Minibinder mutations at a site on a Dictyoglomus Asp23/Gls24 protein

This site asks a binder to deal with greasy and polar groups side by side. The target, an Asp23/Gls24 family envelope stress response protein from Dictyoglomus (possibly one domain of it), presents two neighboring phenylalanines, a helix bearing charged and polar side chains, and a strand with backbone groups open to hydrogen bonding. Covering nonpolar surface is generally favorable, but any polar group buried along with it needs a partner to replace water.

Target sequence: MKEELSYGSVNISKEVIAIIAGIAAQEIEGVAQVGESIASFVKLVSGIPIGRGLKVELIDKDVYIKIPVYVKQNVFFPDVARDIQTHVKEVVESMTGLNVREVNVIIKGVILGKKREEEKVK

Starting minibinder, 75 residues: EPPLFRFRLLEDDDDEVEEIDLADTPENRAKIRRFQAAVVEEMGEGEFVFPASGPGSPNFEVPPKLTDLLLAALQ

This is the structural model for those sequences.
């Protein structure tokens, strides 16, 4: 049984925090993709870990997260940003026990290649 | 203490020129949707940067390039 929490698998790294944050952000309705660019989504399909493009700073128990996202068409940006901030803070704090001080959401753009849902088919 | 949307209008030097607070009402939501539509129309398929910062209160920082679009939408 290990007594040192600063070594081994029980340490929580910035990379793990970024993965948790990215998954949490993707869960929000209206988020099309988490990441710095559309190319990041392609890299995820190729086996690159979720959370790439997120920035995490960890100072003692304080966590600062920057999350670039692409959103779907016709979403209300302020609501999506608030939902991401709230959910990411809750999930990260719940899973890690750290104190999330900031969640900065950067809406990089809108995925315009997705069709709007049409309720009428002529 | 009603809910609100906060927009911080930035200058080229990261200095804030003006802060606009909008109460969360259907009329103000419609204005914000017009802003969003104008940005999407102007940029097309490009990347859009709408930073939101701080847990518990979405503070939207508006770069100088987009300030005129916001002000027009709020009329």
């Amino acid at each position: 049984m290990k007594e040192e929490l600063s070594y081994g698998s029980v340490n929580i790294s910035k990379e793990v925090i970024a993965i948790i944050a990215g998954i949490a952000a993707q869960e929000i309705e209206g988020v099309a993709q988490v990441g710095e660019s559309i190319a990041s989504f392609v890299k995820l399909v190729s086996g690159i870990p979720i959370g790439r493009g997120l920035k995490v700073e960890l100072i003692d128990k304080d966590v600062y997260i920057k999350i670039p996202v692409y959103v779907k068409q016709n979403v209300f940006f302020p609501d999506v940003a608030r939902d991401i901030q709230t959910h990411v803070k809750e999930v990260v704090e719940s899973m890690t026990g750290l104190n999330v001080r900031e969640v900065n959401v950067i809406i990089k753009g809108v995925i315009l290649g997705k069709k709007r849902e049409e309720e009428k088919v002529k | 203490e009603p809910p609100l949307f906060r927009f911080r209008l930035l200058e080229d030097d990261d200095d804030e020129v003006e802060e606009i607070d909008l109460a969360d009402t259907p009329e103000n939501r419609a204005k914000i949707r017009r802003f969003q539509a104008a940005v999407v129309e102007e940029m097309g398929e490009g990347e859009f940067v709408f930073p939101a910062s701080g847990p518990g209160s979405p503070n939207f920082e508006v770069p100088p390039k987009l300030t005129d679009l916001l002000l027009a939408a709020l009329q």

All structures and outcomes here are computed predictions, and none has been confirmed by experiment.

At the start, binder Phe5, Arg29, Ile32 and Arg33 surround target Phe76, while binder Phe5, Ile32 and Phe60 meet target Pro78. Binder Gln36 hydrogen-bonds to the target backbone, Phe50 lies against target Phe77 and Ile107, and Pro58 rests on target Arg82. Salt bridges join binder Arg29 to target Asp79 and binder Glu47 to target Lys108. Mutations are always in the binder. Each design is made from and compared with the reference, the best design so far, which is initially the starting sequence.

Design 1. With R29D and P55A, the binder is predicted to bind the target far less readily. Arg29 had covered target Phe76 and paired with Asp79, whereas Pro55 had no stable contact. A short, negative aspartate could forfeit that packing and repel Asp79, but the complex cannot be modelled reliably and the two mutations are not separated.

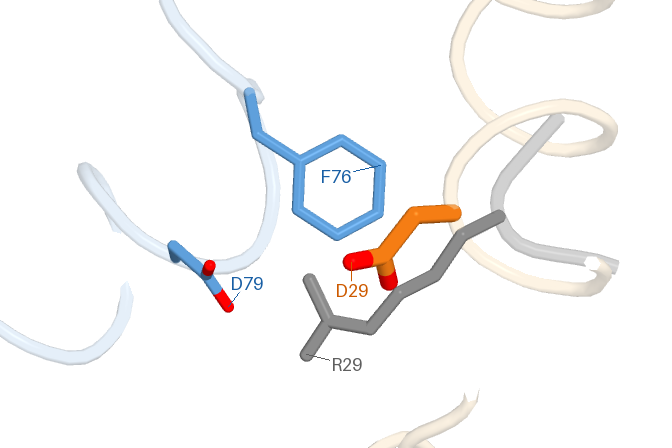
R29D near target Phe76 and Asp79, with the old side chain gray, the new one orange and target residues blue, as in all close-ups. In every panel, a dashed line is a polar contact in that particular model; the text goes by what most predictions agree on, which may be fewer bonds.

Design 2. The F48M variant seems, by prediction, to bind about as strongly as the reference. Phe48 only grazes target Ile107, while the flexible methionine reaches Phe77 and its backbone hydrogen-bonds to those of target Lys108 and Gly109. The added contacts bring no clear benefit, and the mutation is not kept.

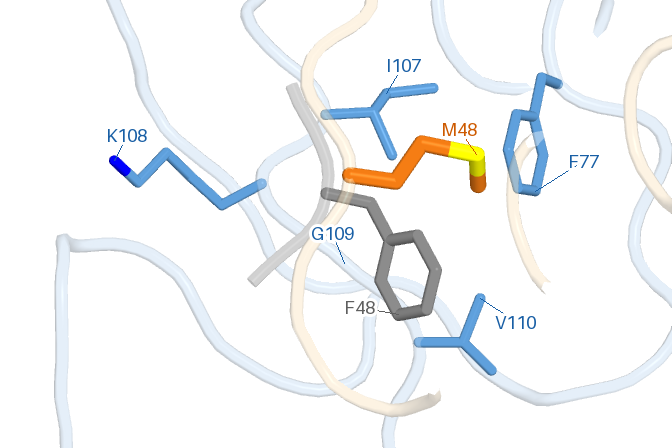
F48M with target Phe77 and Ile107 through Val110.

Design 3. Predicted binding after E47Y remains comparable. The salt bridge to target Lys108 disappears, and the tyrosine merely brushes Lys108 and Gly109. That charge pair may contribute little, as is common where water competes for both partners.

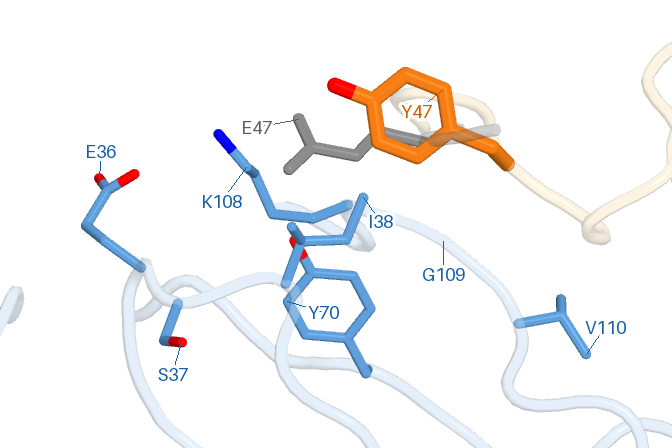
E47Y with target residues including Tyr70, Lys108 and Gly109.

Design 4. Carrying G54A, the binder is expected to bind less readily. Gly54 has no lasting contact here; alanine lightly touches target Gln85, and binder Pro55 gains contact with target Lys89. These contacts do not explain the loss.

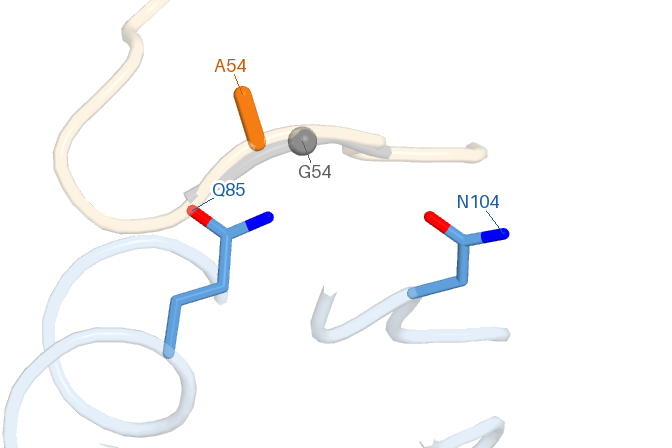
G54A beside target Gln85 and Asn104.

Design 5. The I32F and F48R variant appears in the model to bind less strongly than the reference. Phe32 retains the isoleucine's contacts with target Phe76 and Pro78 and adds Phe77. Arg48, like the ring it replaces, only skims the target, near Ile106, Ile107 and Lys108. Crowding at position 32 or a positive charge near that lysine could be responsible.

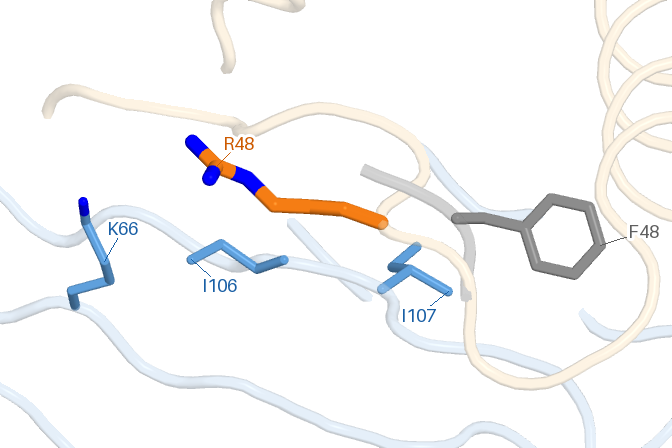
F48R near target Lys66, Ile106 and Ile107, with the old binder laid onto the new pose.

Design 6. Computed binding after P51V is about the same. Proline's slight contact with target Val105 gives way to valine packed against Ile106, and binder Phe48 settles onto target Ile107, Lys108 and Val110. Valine suits a strand, but binder Pro58 leaves target Arg82, so gains and losses may cancel.

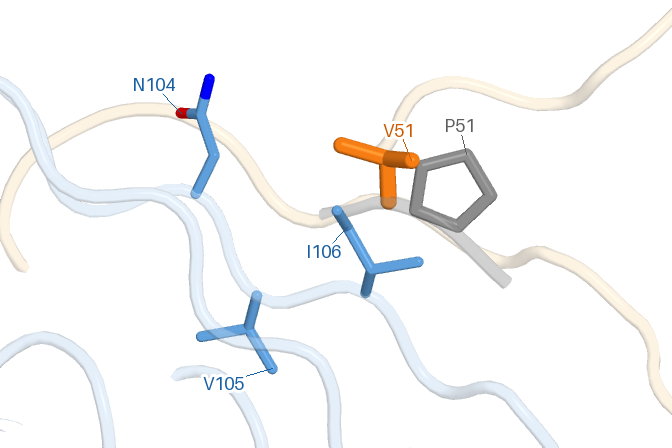
P51V alongside target Asn104, Val105 and Ile106.

Design 7. With Q36K and P58Q, the binder is predicted to bind far less readily. Gln36 hydrogen-bonds to the backbone of target Val75 and Phe77; lysine keeps the Val75 bond but loses the other, along with packing on Phe76. Position 58 contacts target Arg82 either way. Suspicion therefore falls on Q36K, since an amide both donates and accepts hydrogen bonds while the lysine side chain only donates, though neither mutation is tested alone.

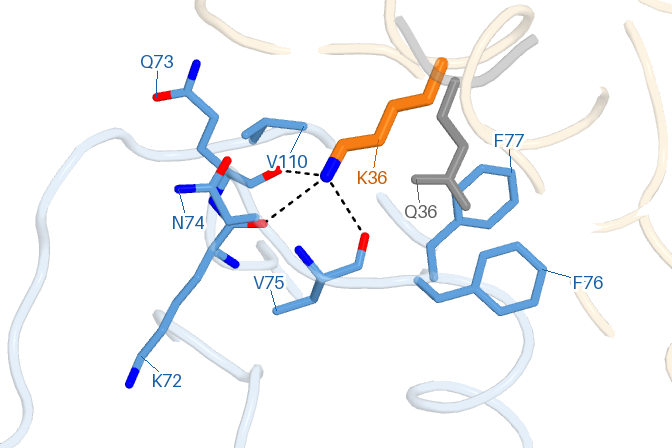
Q36K with target residues including Val75, Phe76 and Phe77.

Design 8. The F5K variant is modelled as binding far less strongly than the reference. Phe5, on the binder's first strand, lies against target Phe76 and Pro78. No dependable placement emerges for the mutant, but a charged chain is presumably a poor substitute for a ring on this nonpolar patch.

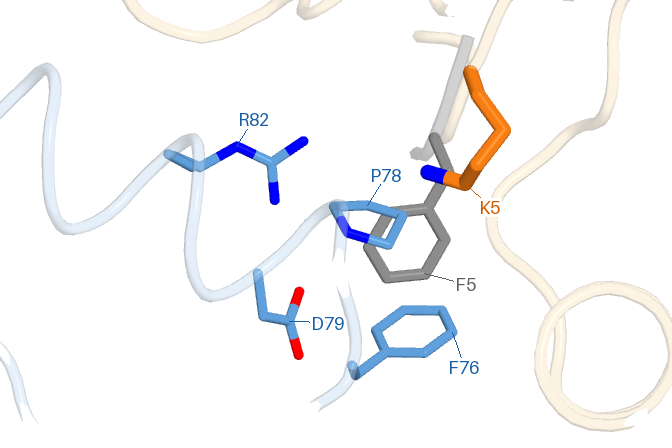
F5K near target Phe76, Pro78, Asp79 and Arg82.

Design 9. Predicted binding after E47R and F60V deteriorates. Arg47 leans on target Ile106 but puts a positive charge by Lys108, and the smaller Val60 no longer reaches target Pro78. Either change could outweigh the gains nearby: a backbone bond from binder Gly46 to target Lys108, and packing of binder Phe48 and Phe50 on target Ile107 and Pro78, respectively.

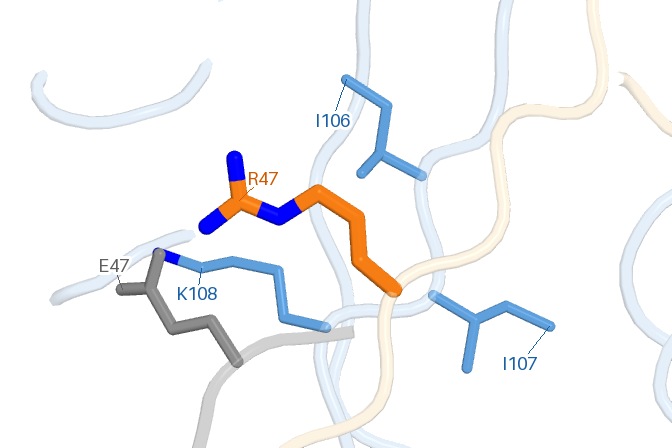
E47R near target Ile106, Ile107 and Lys108, with the old binder superimposed on the new pose.

Design 10. Given P51V and G54A together, the binder is expected to bind as before. Val51 again meets target Ile106, Ala54 makes only glancing contacts, and the backbones of binder Ala52 and Ser53 gain hydrogen bonds to target Gln85. Valine seems to offset the cost of alanine seen in design 4, but the pair is not carried forward.

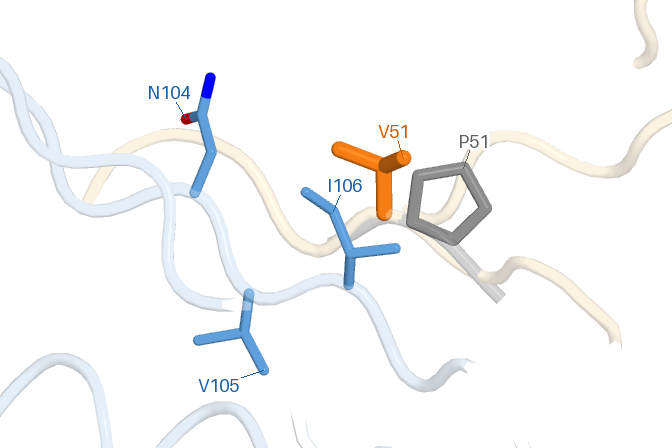
P51V in the double mutant, with target Asn104, Val105 and Ile106.

Design 11. The I32A variant seems, by prediction, to bind less strongly than the reference. From the binder's first helix, isoleucine spans target Phe76 and Pro78, while alanine reaches only Phe76. The shorter side chain probably leaves a gap in the hydrophobic packing.

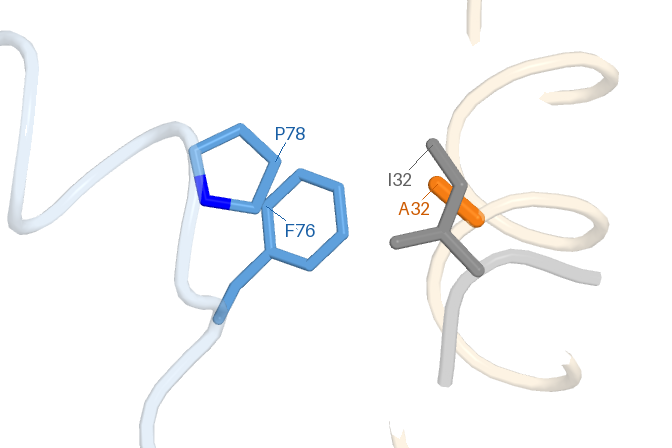
I32A against target Phe76 and Pro78.

Design 12. Modelled binding after Q36L and F50Y weakens. Leucine still touches target Phe77, but it loses Phe76 and cannot make glutamine's hydrogen bonds to the backbone. Tyr50 keeps target Ile107 and loses Phe77. The result fits a need for the amide at position 36, although the tyrosine may share the blame.

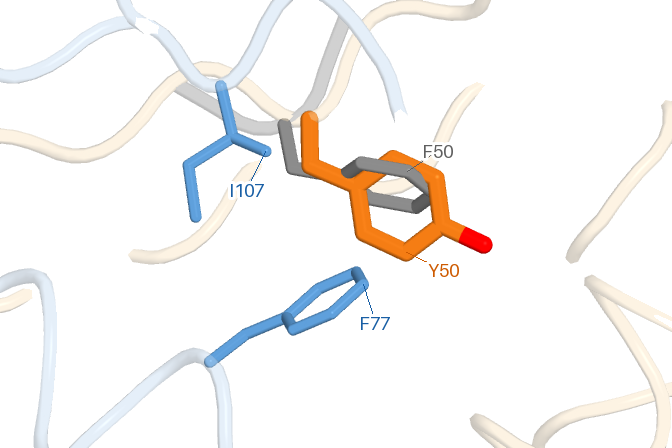
F50Y with target Phe77 and Ile107.

Design 13. With A52I, the binder is predicted to bind much as before. Alanine is at the edge of contact with target Gln85, Val103 and Asn104; isoleucine packs against Ala81 and Gln85 on the target helix, and its backbone bonds to Gln85. There appears to be room for bulk here, with little reward.

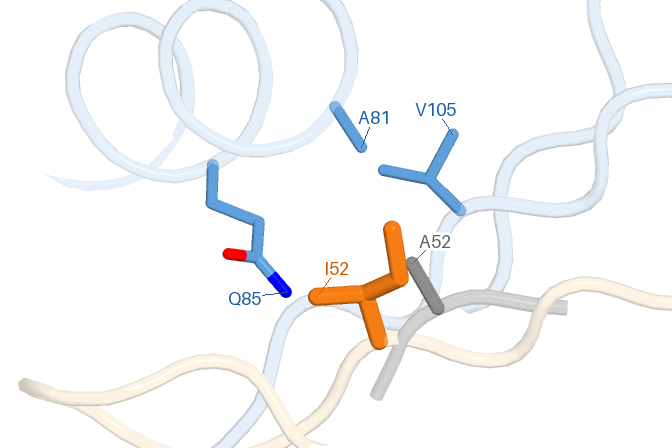
A52I among target Ala81, Gln85 and Val105.

Design 14. The V40E and G54Y variant is computed to bind about as strongly as the reference. Glu40 meets target Val110 more fully than valine did, and binder Phe48 also reaches it. Unlike the glycine, Tyr54 lies against target Gln85, Lys89 and Val103 and forms a backbone bond with Val103. A charge beside nonpolar Val110 might cancel a gain from the tyrosine, or both mutations may be neutral.

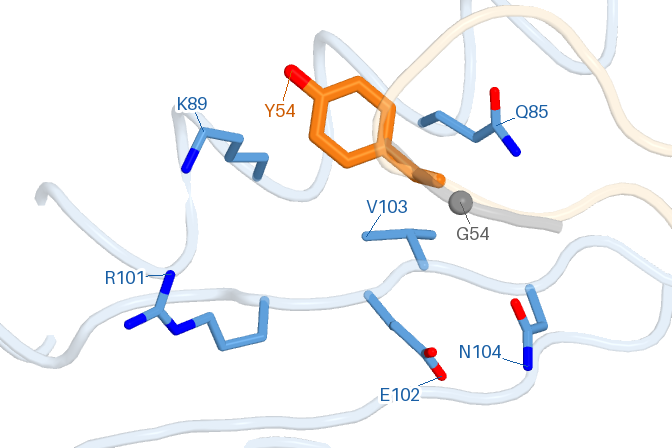
G54Y with target residues including Gln85, Lys89 and Val103.

Design 15. Predicted binding after P51N stays comparable. Asparagine only brushes target Val105 and Ile106. Binder Phe48 gains target Val110 and the Ala52 backbone bonds to target Gln85, while binder Pro58 loses target Arg82. With proline, valine and asparagine faring alike, position 51 looks tolerant.

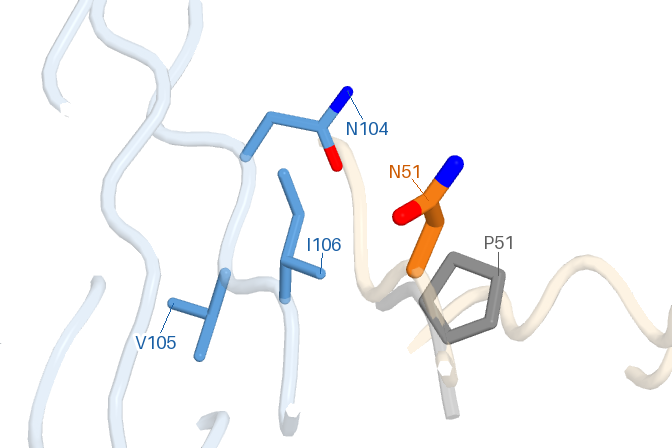
P51N beside target Asn104, Val105 and Ile106.

Design 16. Carrying F50L, the binder is predicted to bind far more readily, and this design becomes the reference. Leucine, on the binder's third strand, keeps contact with target Phe77 and exchanges packing on Ile107 for a backbone-to-backbone hydrogen bond with it. Binder Glu47 now rests on target Tyr70, and binder Phe48 on target Ile107 and Lys108. The smaller hydrophobic side chain plausibly lets the two strands approach closely enough to pair.

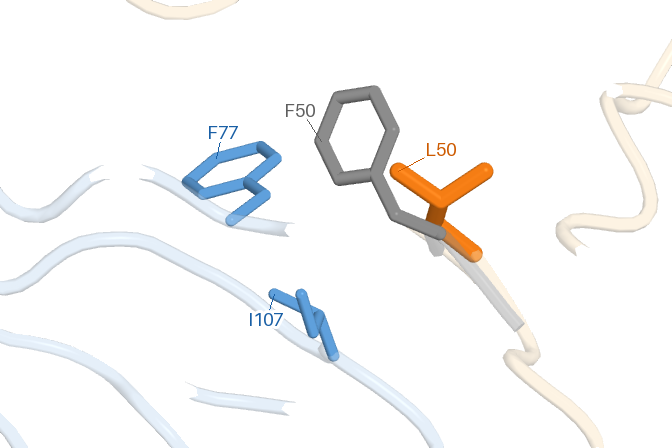
F50L with target Phe77 and Ile107.

Design 17. The G54A variant, now made with Leu50 present, appears in the model to bind far less strongly than the reference. In this reference, the Gly54 backbone hydrogen-bonds to target Glu102 and to the backbone of Val103. Alanine loses both and bonds to target Gln85 instead. Binder Phe48 also leaves target Lys108, and new packing by binder Glu47, Pro58 and Phe60 does not compensate. The methyl group may cost more than in design 4 because there is now backbone pairing to disturb.

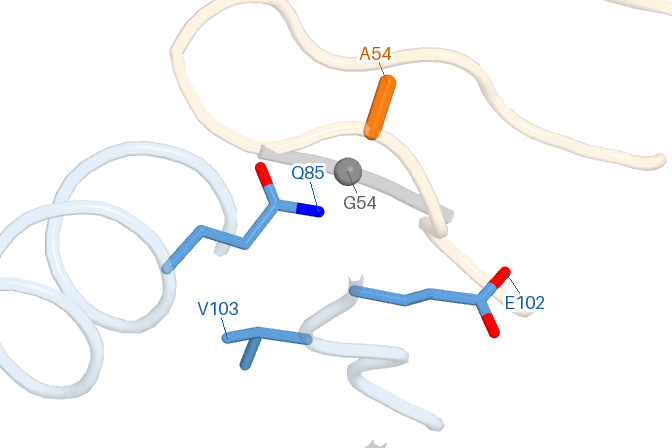
G54A near target Gln85, Glu102 and Val103.

Design 18. Computed binding after E45D and L50F deteriorates sharply. The shorter Asp45 loses glutamate's hydrogen bond to the backbone of target Leu112 and most of its contact there. Restoring Phe50 removes the backbone bond with target Ile107, while binder Glu47 loses target Tyr70 and binder Phe48 loses target Lys108 and Val110. Design 16 suggests that the reversion could explain much of the drop; the share due to E45D is unknown.

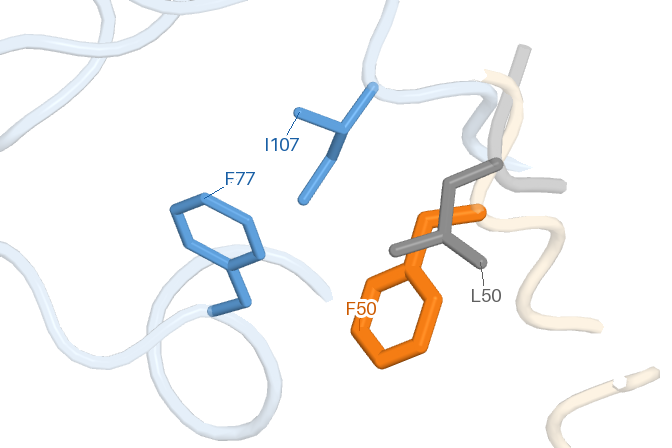
L50F with target Phe77 and Ile107.

Design 19. With S53E and P55N, the binder is predicted to bind more readily, and both mutations are kept. Asn55 preserves proline's contact with target Lys89 and adds a hydrogen bond to the backbone of Arg101. Glu53 retains serine's backbone bond to target Gln85 but brings a like charge near Glu102. The asparagine's new bond is a plausible source of the gain, though no design isolates it.

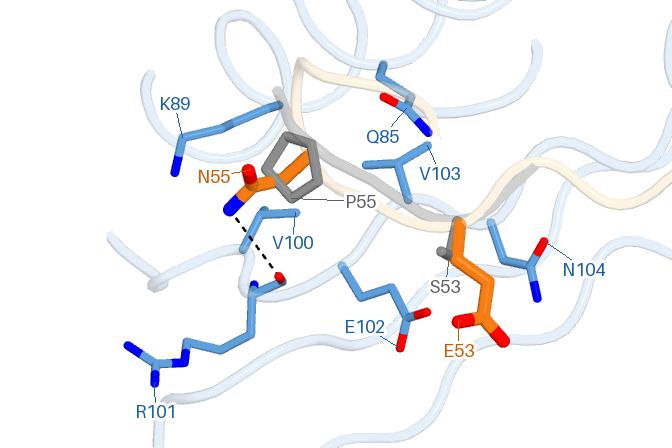
S53E and P55N with target residues including Gln85, Lys89, Arg101 and Glu102.

The best design overall is design 19, which carries F50L, S53E and P55N. Its interface is modelled with confidence, and its predicted binding is far better than that of the starting design.

Final sequence: EPPLFRFRLLEDDDDEVEEIDLADTPENRAKIRRFQAAVVEEMGEGEFVLPAEGNGSPNFEVPPKLTDLLLAALQ

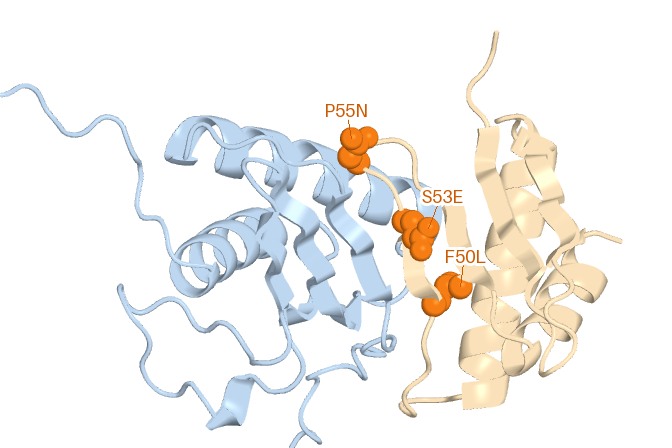
The whole final complex, with the target pale blue, the binder pale orange and side chains that differ from the start as orange spheres.

The predictions favor a binder that covers target Phe76, Phe77 and Pro78 with well-fitted hydrophobic side chains, here Phe5, Ile32, Phe48, Leu50 and Phe60. Charge at binder position 5 and a very small residue at 32 are disfavored. On the evidence of double mutants, it also seems best to keep binder Gln36 as an amide partner for the target backbone and Arg29 as a positive partner for target Asp79.

They also favor backbone pairing along target Val103, Val105, Ile107 and Lys108. This goes with leucine in preference to an aromatic ring at binder position 50, and with glycine in preference to alanine at 54, especially once the strands pair. Binder Glu53 and Asn55 are favored together, with the asparagine reaching the backbone of target Arg101. Binder positions 47, 48, 51 and 52 tolerate the single mutations tried in the starting sequence, but added contacts there do not by themselves improve predicted binding.